# Design review: an antibody Fv against TusB/DsrH

The target is the sulfur relay protein TusB/DsrH from Pasteurellaceae.

Target sequence: MLYTLSKAQYDLNELTPILAQITENDALVLWQDGVLLAVKYPQLFTKISHLFILTNDIEARGLSPLFKSITLTEFVKITETFYPQVAL

Starting Fv, with heavy (HC) and light (LC) chains each numbered sequentially: VH: QVQLVQSGAEVKKPGSSVKVSCKASGYTFSNYAISWVRQAPGQGLEWMGRILIIFGIANYAQKFQGRVTITADKSTSTAYMELSSLRSEDTAVYYCARHPEYYNSDDNEEYWGQGTTVTVSS VL: QSVLTQPPSASGTPGQRVTISCSGSSSKLEFYDFNWYQQLPGTAPKLLIYDNNKRPRGVPDRFSGSKSGTSASLAISGLQSEDEADYYCAATPNNGSSEVFGGGIKLTVL

This is the structural model for those sequences.
């Protein structure tokens, strides 16, 4: 599955169990305001191998997260590999 | 000047544990990750795990899960790797390495310790 | 069962271009990034290439890396005698939670 996070704020008590279900067959994308989570709470993502952060959204906000970022073209390729999409 | 200085060589018996130290200098210790890599004689490199020092979070290779513990002491700028239940196949040179921090996209340098030889024999 | 496979050896002569391959056996590697390490005898490894094709400061531009799907290549142009070493490819997920090394390749400069 492809999970996406687009908001700057989530209830961590609800989010943490969902992230714990993510396996090597799944991916997690942070985009739009969701990229702020990688700077605020990097510990949430240290066990998710297929973690992707959209470069355009990072650069637009002047952020420097611990994790590598991807282009929009790379994001399209990810959507072709991991499906269906679940917006969190 | 960035340096990683490791503890000296060790000779251990099977079933015992070893704890190797890696003392860092020349940079802000907590701002970087430290990984541990070993190399058996005449063999390739094998990743053991790493620690994100600022958060105190370690990740381990599945092969070593349950036998390896990686820790850091911020007050002494020292990382540690402890390997338990030693066997003869754990005989290797053990390296610590400091990784480039993703926060700092301009800092792409990686530094390695000199290595620590651990010999496991009966 | 190696996740990353490298040929055991390669050779070249000074001034030539050599390409060293690294083949991934797992589809997981499609979204991993590749690193390359050089190891001179009796020394710790040195990072040559990170993020598939980037060079750390101080690594000459005659070293170049590339990725195709789950495989990677290191090219060395203008081969020099001091390039004789062991070379390791490695793959890591985006979050840096692990790293898998290839078996290494001994490069001989004739």
């Amino acid at each position: 599955m492809l999970y996406t996070l687009s908001k700057a704020q989530y209830d961590l008590n609800e989010l943490t169990p969902i992230l714990a279900q993510i396996t090597e067959n799944d991916a997690l994308v942070l985009w739009q305001d969701g990229v702020l989570l990688a700077v605020k709470y990097p510990q949430l993502f240290t066990k998710i191998s297929h973690l992707f952060i959209l470069t355009n959204d990072i650069e637009a906000r002047g952020l420097s997260p611990l994790f590598k970022s991807i282009t929009l073209t790379e994001f399209v390729k990810i959507t072709e590999t991991f499906y269906p999409q679940v917006a969190l | 000047q960035v340096q990683l200085v490791q503890s000296g060589a060790e000779v251990k018996k099977p079933g015992s544990s070893v704890k190797v130290s890696c003392k860092a200098s020349g940079y802000t210790f907590s701002n970087y990750a430290i990984s541990w890599v070993r190399q058996a004689p005449g063999q390739g490199l094998e990743w053991m795990g790493r620690i994100l020092i600022i958060f105190g979070i370690a990740n381990y290779a599945q092969k070593f899960q349950g036998r390896v513990t990686i820790t850091a002491d911020k007050s002494t700028s020292t990382a540690y790797m402890e390997l338990s239940s030693l066997r003869s196949e754990d005989t290797a040179v053990y390296y610590c390495a400091r990784h480039p921090e993703y926060y700092n996209s301009d800092d792409n340098e990686e530094y390695w310790g000199q290595g620590t030889t651990v010999t496991v024999s009966s | 069962q190696s996740v990353l496979t490298q040929p055991p050896s390669a050779s070249g002569t000074p001034g030539q271009r050599v390409t060293i391959s690294c083949s991934g056996s797992s589809s997981k590697l499609e979204f991993y990034d590749f690193n390359w390490y050089q190891q001179l005898p009796g020394t710790a490894p040195k990072l040559l290439i990170y993020d598939n094709n980037k060079r750390p400061r101080g690594v000459p531009d005659r070293f170049s890396g590339s990725k195709s799907g789950t495989s990677a290549s290191l090219a060395i142009s203008g081969l020099q005698s001091e390039d004789e070493a062991d070379y390791y490819c490695a793959a890591t997920p985006n979050n840096g939670s692990s790293e898998v090394f290839g078996g290494g390749i001994k490069l001989t400069v004739l």

None of these binders has been made or assayed; all structures and binding effects are predictions.

## Trial 1: LC K28L + LC N94Y

LC Lys28, in CDR-L1, forms a salt bridge with target Glu24. LC Asn94, in CDR-L3, hydrogen-bonds to the backbone of target Leu51 and Lys68. With leucine and tyrosine in their places, predicted affinity increases, and the pair becomes the baseline.

LC Leu28 now rests on target Phe82, and LC Tyr94 lies against target Phe52, Lys68 and Ile70. Covering nonpolar surface probably outweighs the lost polar bonds, though neither substitution is tested alone.

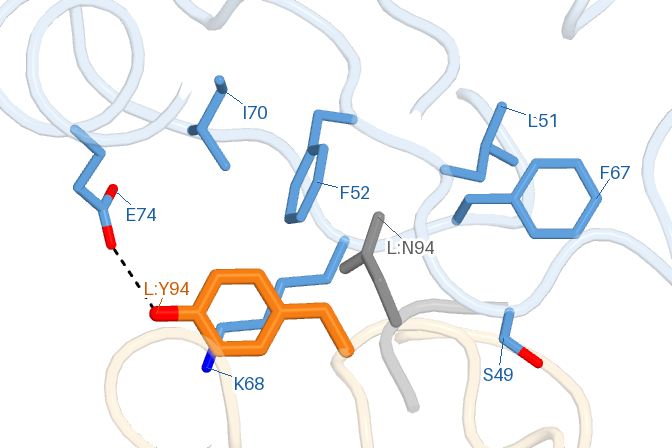
LC N94Y, with the old side chain gray, the new one orange, and target residues including Phe52, Lys68 and Ile70 blue. Here and below, any dashes link polar atoms that lie close in one sampled model; the text goes by what most predictions agree on, which may be fewer bonds.

## Trial 2: HC Y102Q + LC S97R

HC Tyr102, in CDR-H3, contacts target Leu66, while LC Ser97, in CDR-L3, grazes target Thr46 and Ser49. Substituting glutamine and arginine is predicted to weaken binding greatly, so the baseline stands.

The complex cannot be modelled reliably. Losing the ring, adding a bulky cation near target Lys47, or both could be responsible.

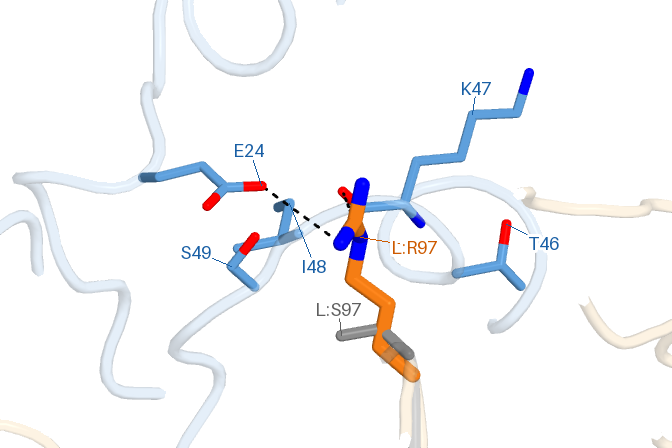
LC S97R with target Thr46, Lys47 and Ser49.

## Trial 3: HC I57T

HC Ile57, in CDR-H2, leans on target Lys47. Threonine leaves predicted affinity about the same and is not kept.

HC Thr57 only brushes target Thr46 and Lys47, but HC Asn59 gains contact with that lysine, which may compensate.

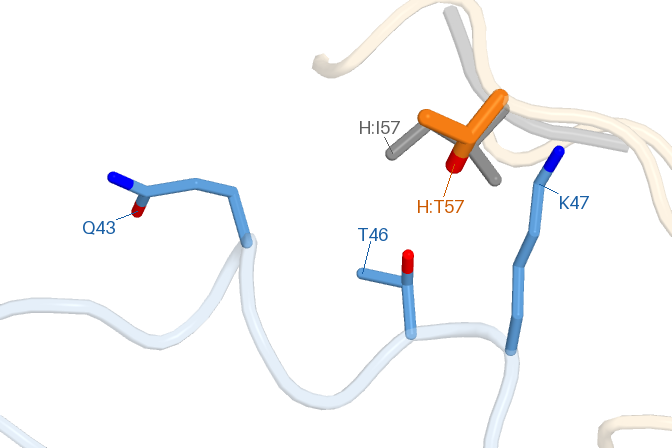
HC I57T with target Gln43, Thr46 and Lys47.

## Trial 4: HC S30N

HC Ser30, in CDR-H1, has no stable contact with the target. The calculation is essentially indifferent to asparagine, and serine stays.

The new side chain also finds no lasting partner, which likely explains the tolerance.

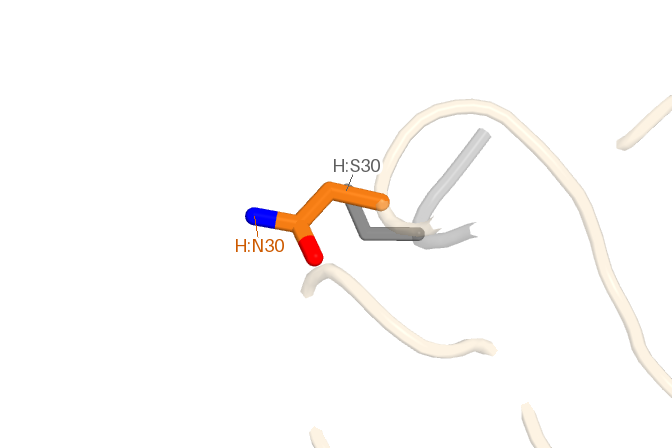
HC S30N, with no target residue close enough to show.

## Trial 5: HC Y102F

This substitution removes the hydroxyl from HC Tyr102, which sits against target Leu66. It is predicted to strengthen binding and joins the baseline.

HC Phe102 contacts both Leu66 and Phe67 of the target. This hydrophobic patch plausibly prefers a side chain with no polar group to strip of water.

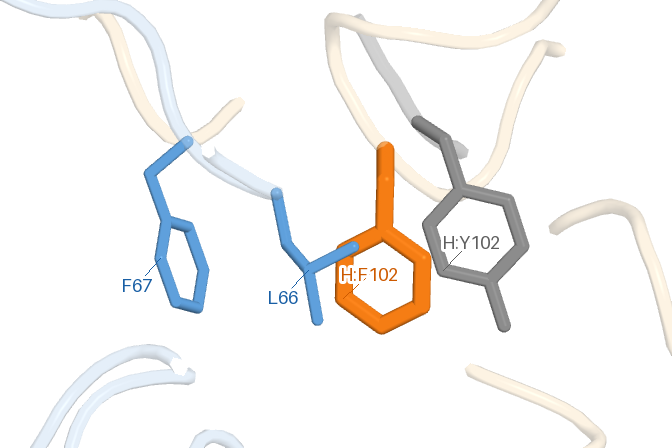
HC Y102F with target Leu66 and Phe67.

## Trial 6: HC F102L

Leucine replaces the HC Phe102 ring that covers target Leu66 and Phe67. Predicted binding hardly changes, and the baseline retains phenylalanine.

HC Leu102 reaches the same residues, suggesting that hydrophobicity matters more here than aromaticity.

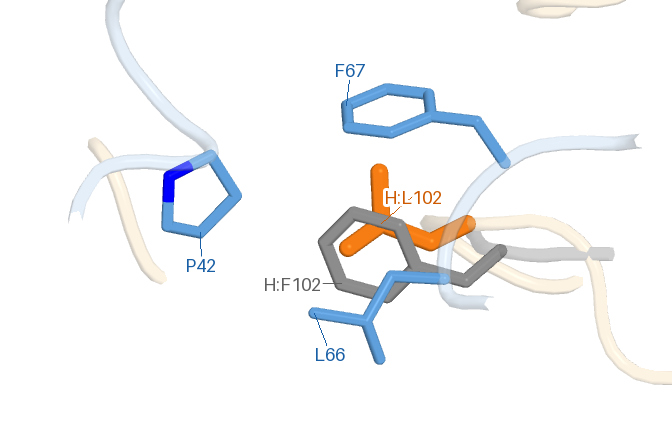
HC F102L with target Pro42, Leu66 and Phe67.

## Trial 7: HC Y103D

HC Tyr103, in CDR-H3, shares a backbone-to-backbone hydrogen bond with target Leu66 and touches target Phe67 and Lys68. Aspartate is disfavored by the calculation and is dropped.

HC Asp103 holds no steady contact. A carboxylate may prefer solvent to this partly nonpolar surface, drawing the backbone away with it.

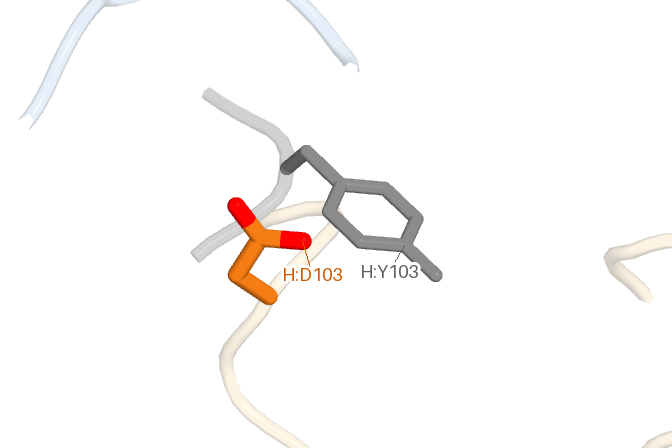
HC Y103D, with the old binder overlaid on the new pose and no target residue near enough to draw.

## Trial 8: HC E101P

HC Glu101, in CDR-H3, makes no persistent target contact. The predicted effect of proline is positive, and it is carried forward.

HC Pro101 makes none either, so contacts do not explain the gain. Proline restricts the backbone and might steady the loop that presents HC Phe102; removing the charge could also matter.

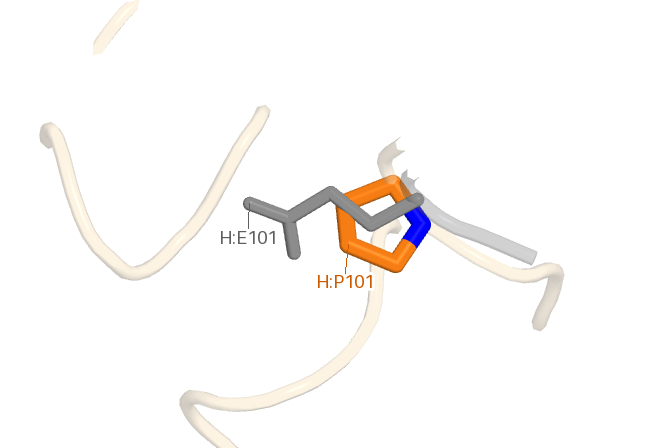
HC E101P, with no target residue within drawing range.

## Trial 9: LC L28I + LC Y94N

LC Leu28 touches target Phe82. LC Tyr94 contacts target Phe52, Lys68 and Ile70 and, in this baseline, hydrogen-bonds to target Glu74. With isoleucine and the original asparagine, predicted affinity decreases sharply, and both are discarded.

LC Ile28 keeps target Phe82 and adds His50. LC Asn94 bonds to the target Leu51 backbone and touches Lys68, but gives up Phe52, Ile70 and Glu74. HC Asn59 and HC Tyr103 also lose hydrogen bonds. The missing ring is the likelier cause, although the trial does not isolate it.

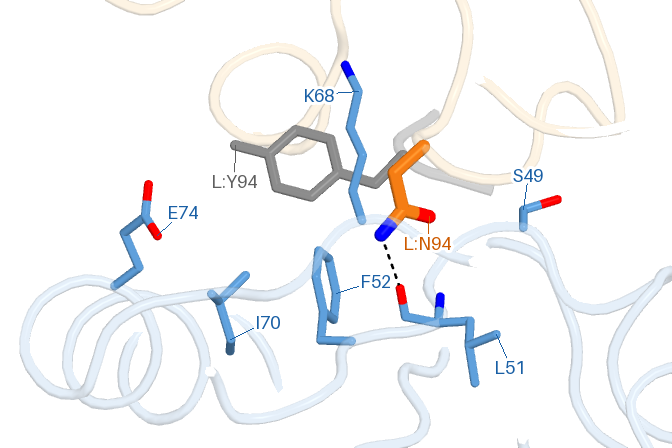
LC Y94N with target Leu51, Phe52, Lys68, Ile70 and Glu74.

## Trial 10: LC S97T

LC Ser97 only skims target Thr46, Ile48 and Ser49. Threonine is predicted to boost binding and enters the baseline.

LC Thr97 settles against target Lys47 and Ser49 and hydrogen-bonds to the latter. Its extra methyl probably fills space and orients the hydroxyl, outweighing contacts lost by HC Asn59 and LC Asp33.

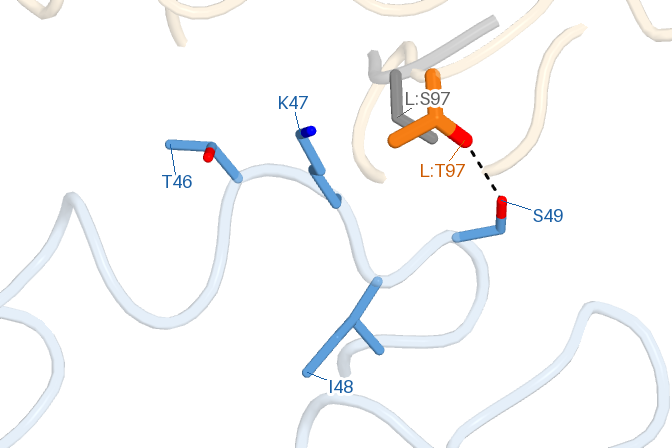
LC S97T with target Thr46, Lys47, Ile48 and Ser49.

## Trial 11: LC Y94N + LC T97S

LC Tyr94, against target Phe52 and Lys68, and LC Thr97, against target Lys47 and Ser49, revert to their starting residues. The calculation strongly disfavors the pair, leaving the baseline unchanged.

LC Asn94 keeps the tyrosine's partners and bonds to the target Leu51 backbone, while LC Ser97 makes only glancing contact. The salt bridge from LC Glu30 to target Lys77 also disappears. The smaller side chains presumably fill the interface less well.

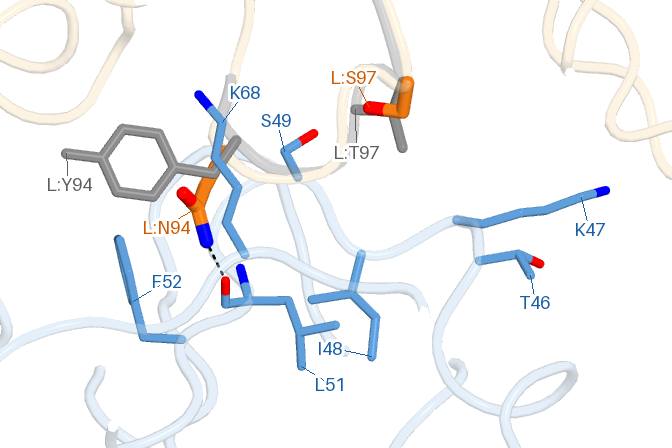
LC Y94N + LC T97S with target Lys47, Ser49, Phe52 and Lys68.

## Trial 12: LC N95R

LC Asn95, in CDR-L3, hydrogen-bonds to the backbone of target Phe45 and Ile48 and nestles among target Ser49, Leu51 and Phe67. Arginine is predicted to diminish binding severely and is rejected.

No dependable binding geometry emerges. A long, charged side chain probably cannot fit where the compact amide meets the target backbone.

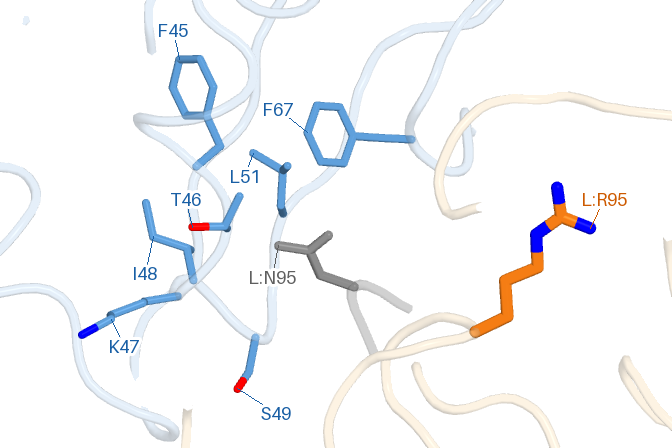
LC N95R overlaid on the earlier design's pose, with target Phe45, Ile48, Ser49, Leu51 and Phe67.

## Trial 13: HC F102Y + LC T97S

HC Phe102 covers target Leu66 and Phe67, and LC Thr97 engages target Lys47 and Ser49. Reverting both has a strongly negative predicted effect, so the baseline holds.

HC Tyr102 retains its neighbors, and LC Ser97 still hydrogen-bonds to target Ser49 but loses the threonine's packing. A hydroxyl added at a nonpolar patch and a missing methyl may both cost, consistent with trials 5 and 10.

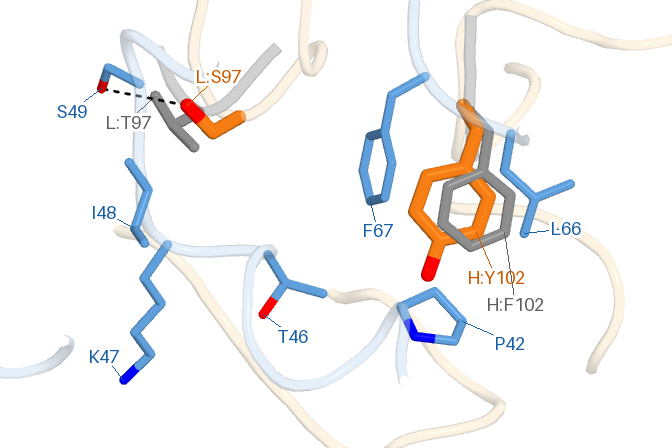
HC F102Y + LC T97S with target Lys47, Ser49, Leu66 and Phe67.

## Trial 14: HC F55Y

HC Phe55, in CDR-H2, lies along Pro42, Gln43 and Thr46 of a target helix. Predicted affinity decreases with tyrosine, which is not adopted.

HC Tyr55 touches the same residues, but HC Phe102 loses target Leu66, HC Tyr103 loses target Lys68, and the LC Glu30 salt bridge breaks. Accommodating the hydroxyl may shift the Fv.

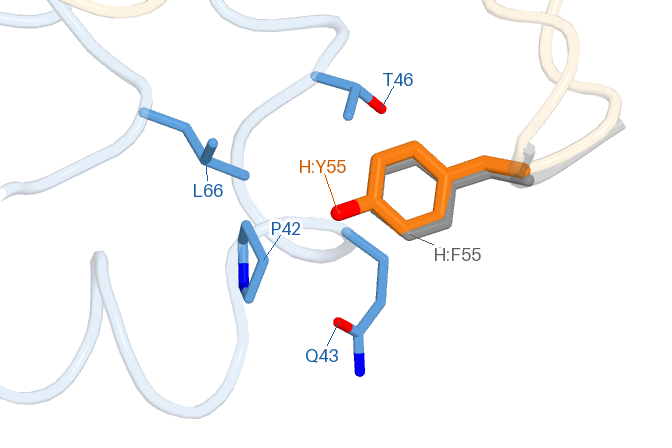
HC F55Y with target Pro42, Gln43, Thr46 and Leu66.

## Trial 15: HC Y103G

Glycine removes the side chain of HC Tyr103, which touches target Phe67 and Lys68 while its backbone bonds to target Leu66. The predicted effect is roughly neutral, and tyrosine remains.

HC Gly103 makes only faint contact with target Leu66 and Lys68. The ring appears dispensable, so the penalty in trial 7 more likely arises from aspartate itself.

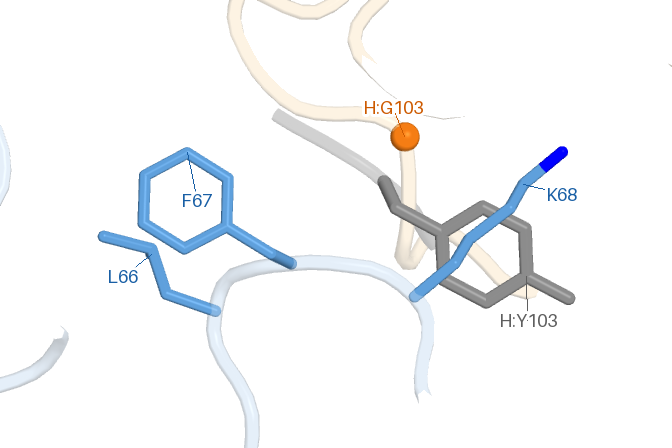
HC Y103G with target Leu66, Phe67 and Lys68.

## Trial 16: HC L52N

HC Leu52, in CDR-H2, presses on target Thr46. Asparagine is predicted to weaken binding and is set aside.

HC Asn52 scarcely reaches that threonine. HC Ile57, HC Ala58 and HC Asn59 gain contacts, but HC Arg50 loses its bond to the target Thr46 backbone, and CDR-H3 loses contacts with target Leu66. A nonpolar side chain seems to seat these loops better.

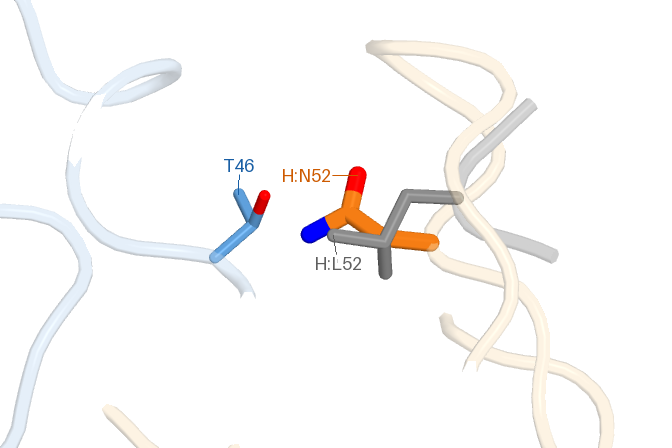
HC L52N with target Thr46.

## Trial 17: HC I57L

HC Ile57, resting on target Lys47, changes to its isomer leucine. The calculation disfavors the substitution, and isoleucine stays.

HC Leu57 leaves the lysine and only grazes target Gln43 and Thr46, while HC Tyr103 changes partners and the LC Glu30 salt bridge is lost. Since threonine is tolerated, branching at the beta carbon may be what suits this position.

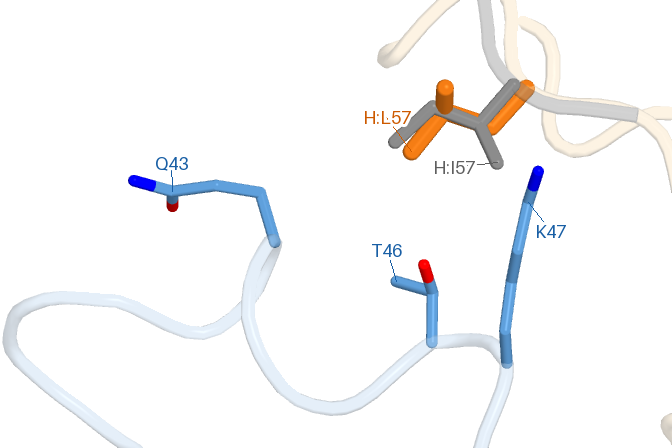
HC I57L with target Gln43, Thr46 and Lys47.

## Trial 18: HC F102V + LC D33G

HC Phe102 contacts target Leu66 and Phe67, and LC Asp33, in CDR-L1, forms a salt bridge with target Lys68. Valine and glycine together are predicted to diminish binding, and neither is kept.

HC Val102 still touches the patch, but LC Gly33 has no stable contact. HC Tyr103, LC Tyr94 and LC Asn95 also lose interactions. The missing charge pair, the smaller hydrophobe or both could account for the decline.

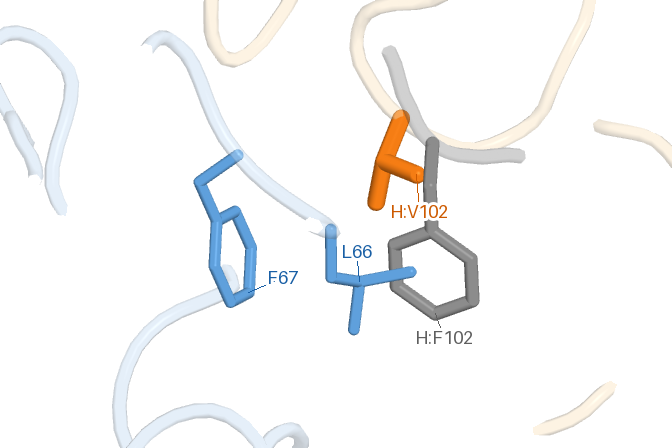
HC F102V with target Leu66 and Phe67.

## The final design and what the target wants

The best design is the baseline set in trial 10, carrying HC E101P + HC Y102F + LC K28L + LC N94Y + LC S97T. Its predicted binding is far stronger than that of the starting Fv, and its interface is modelled with confidence.

Final sequence: VH: QVQLVQSGAEVKKPGSSVKVSCKASGYTFSNYAISWVRQAPGQGLEWMGRILIIFGIANYAQKFQGRVTITADKSTSTAYMELSSLRSEDTAVYYCARHPPFYNSDDNEEYWGQGTTVTVSS VL: QSVLTQPPSASGTPGQRVTISCSGSSSLLEFYDFNWYQQLPGTAPKLLIYDNNKRPRGVPDRFSGSKSGTSASLAISGLQSEDEADYYCAATPYNGTSEVFGGGIKLTVL

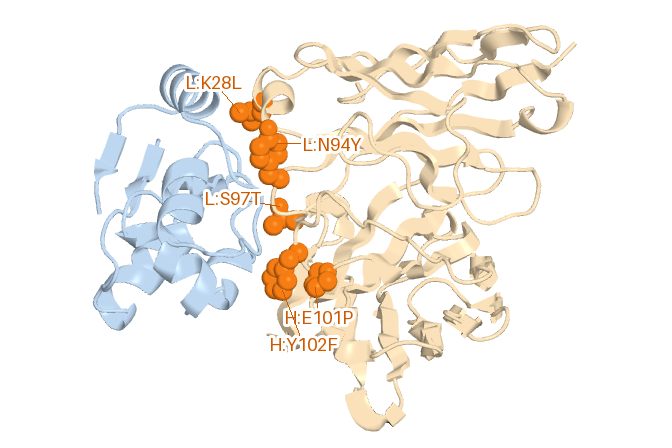
The whole final complex, with the target pale blue, the binder pale orange and side chains that differ from the start as orange spheres.

The predictions favor nonpolar heavy-chain contacts: phenylalanine or leucine at HC 102 for target Leu66 and Phe67, and HC Leu52 and HC Phe55 for the helical surface around target Thr46. They also favor proline at HC 101 and a beta-branched residue at HC 57.

On the light chain, they favor LC Leu28 with LC Tyr94, covering target Phe82 and Phe52. The target stretch from Phe45 to Ser49 appears to suit compact hydrogen-bonding residues, namely LC Asn95 and LC Thr97. LC Phe31 spans target Phe52, Lys77, Ile78, Thr81 and Phe82, while LC Glu30 and LC Asp33 pair with target Lys77 and Lys68. These three binder residues look worth preserving, although none is varied alone.

The calculations argue against arginine at LC 95, aspartate at HC 103, asparagine at HC 52, leucine at HC 57, and a hydroxyl on the ring at HC 55 or HC 102.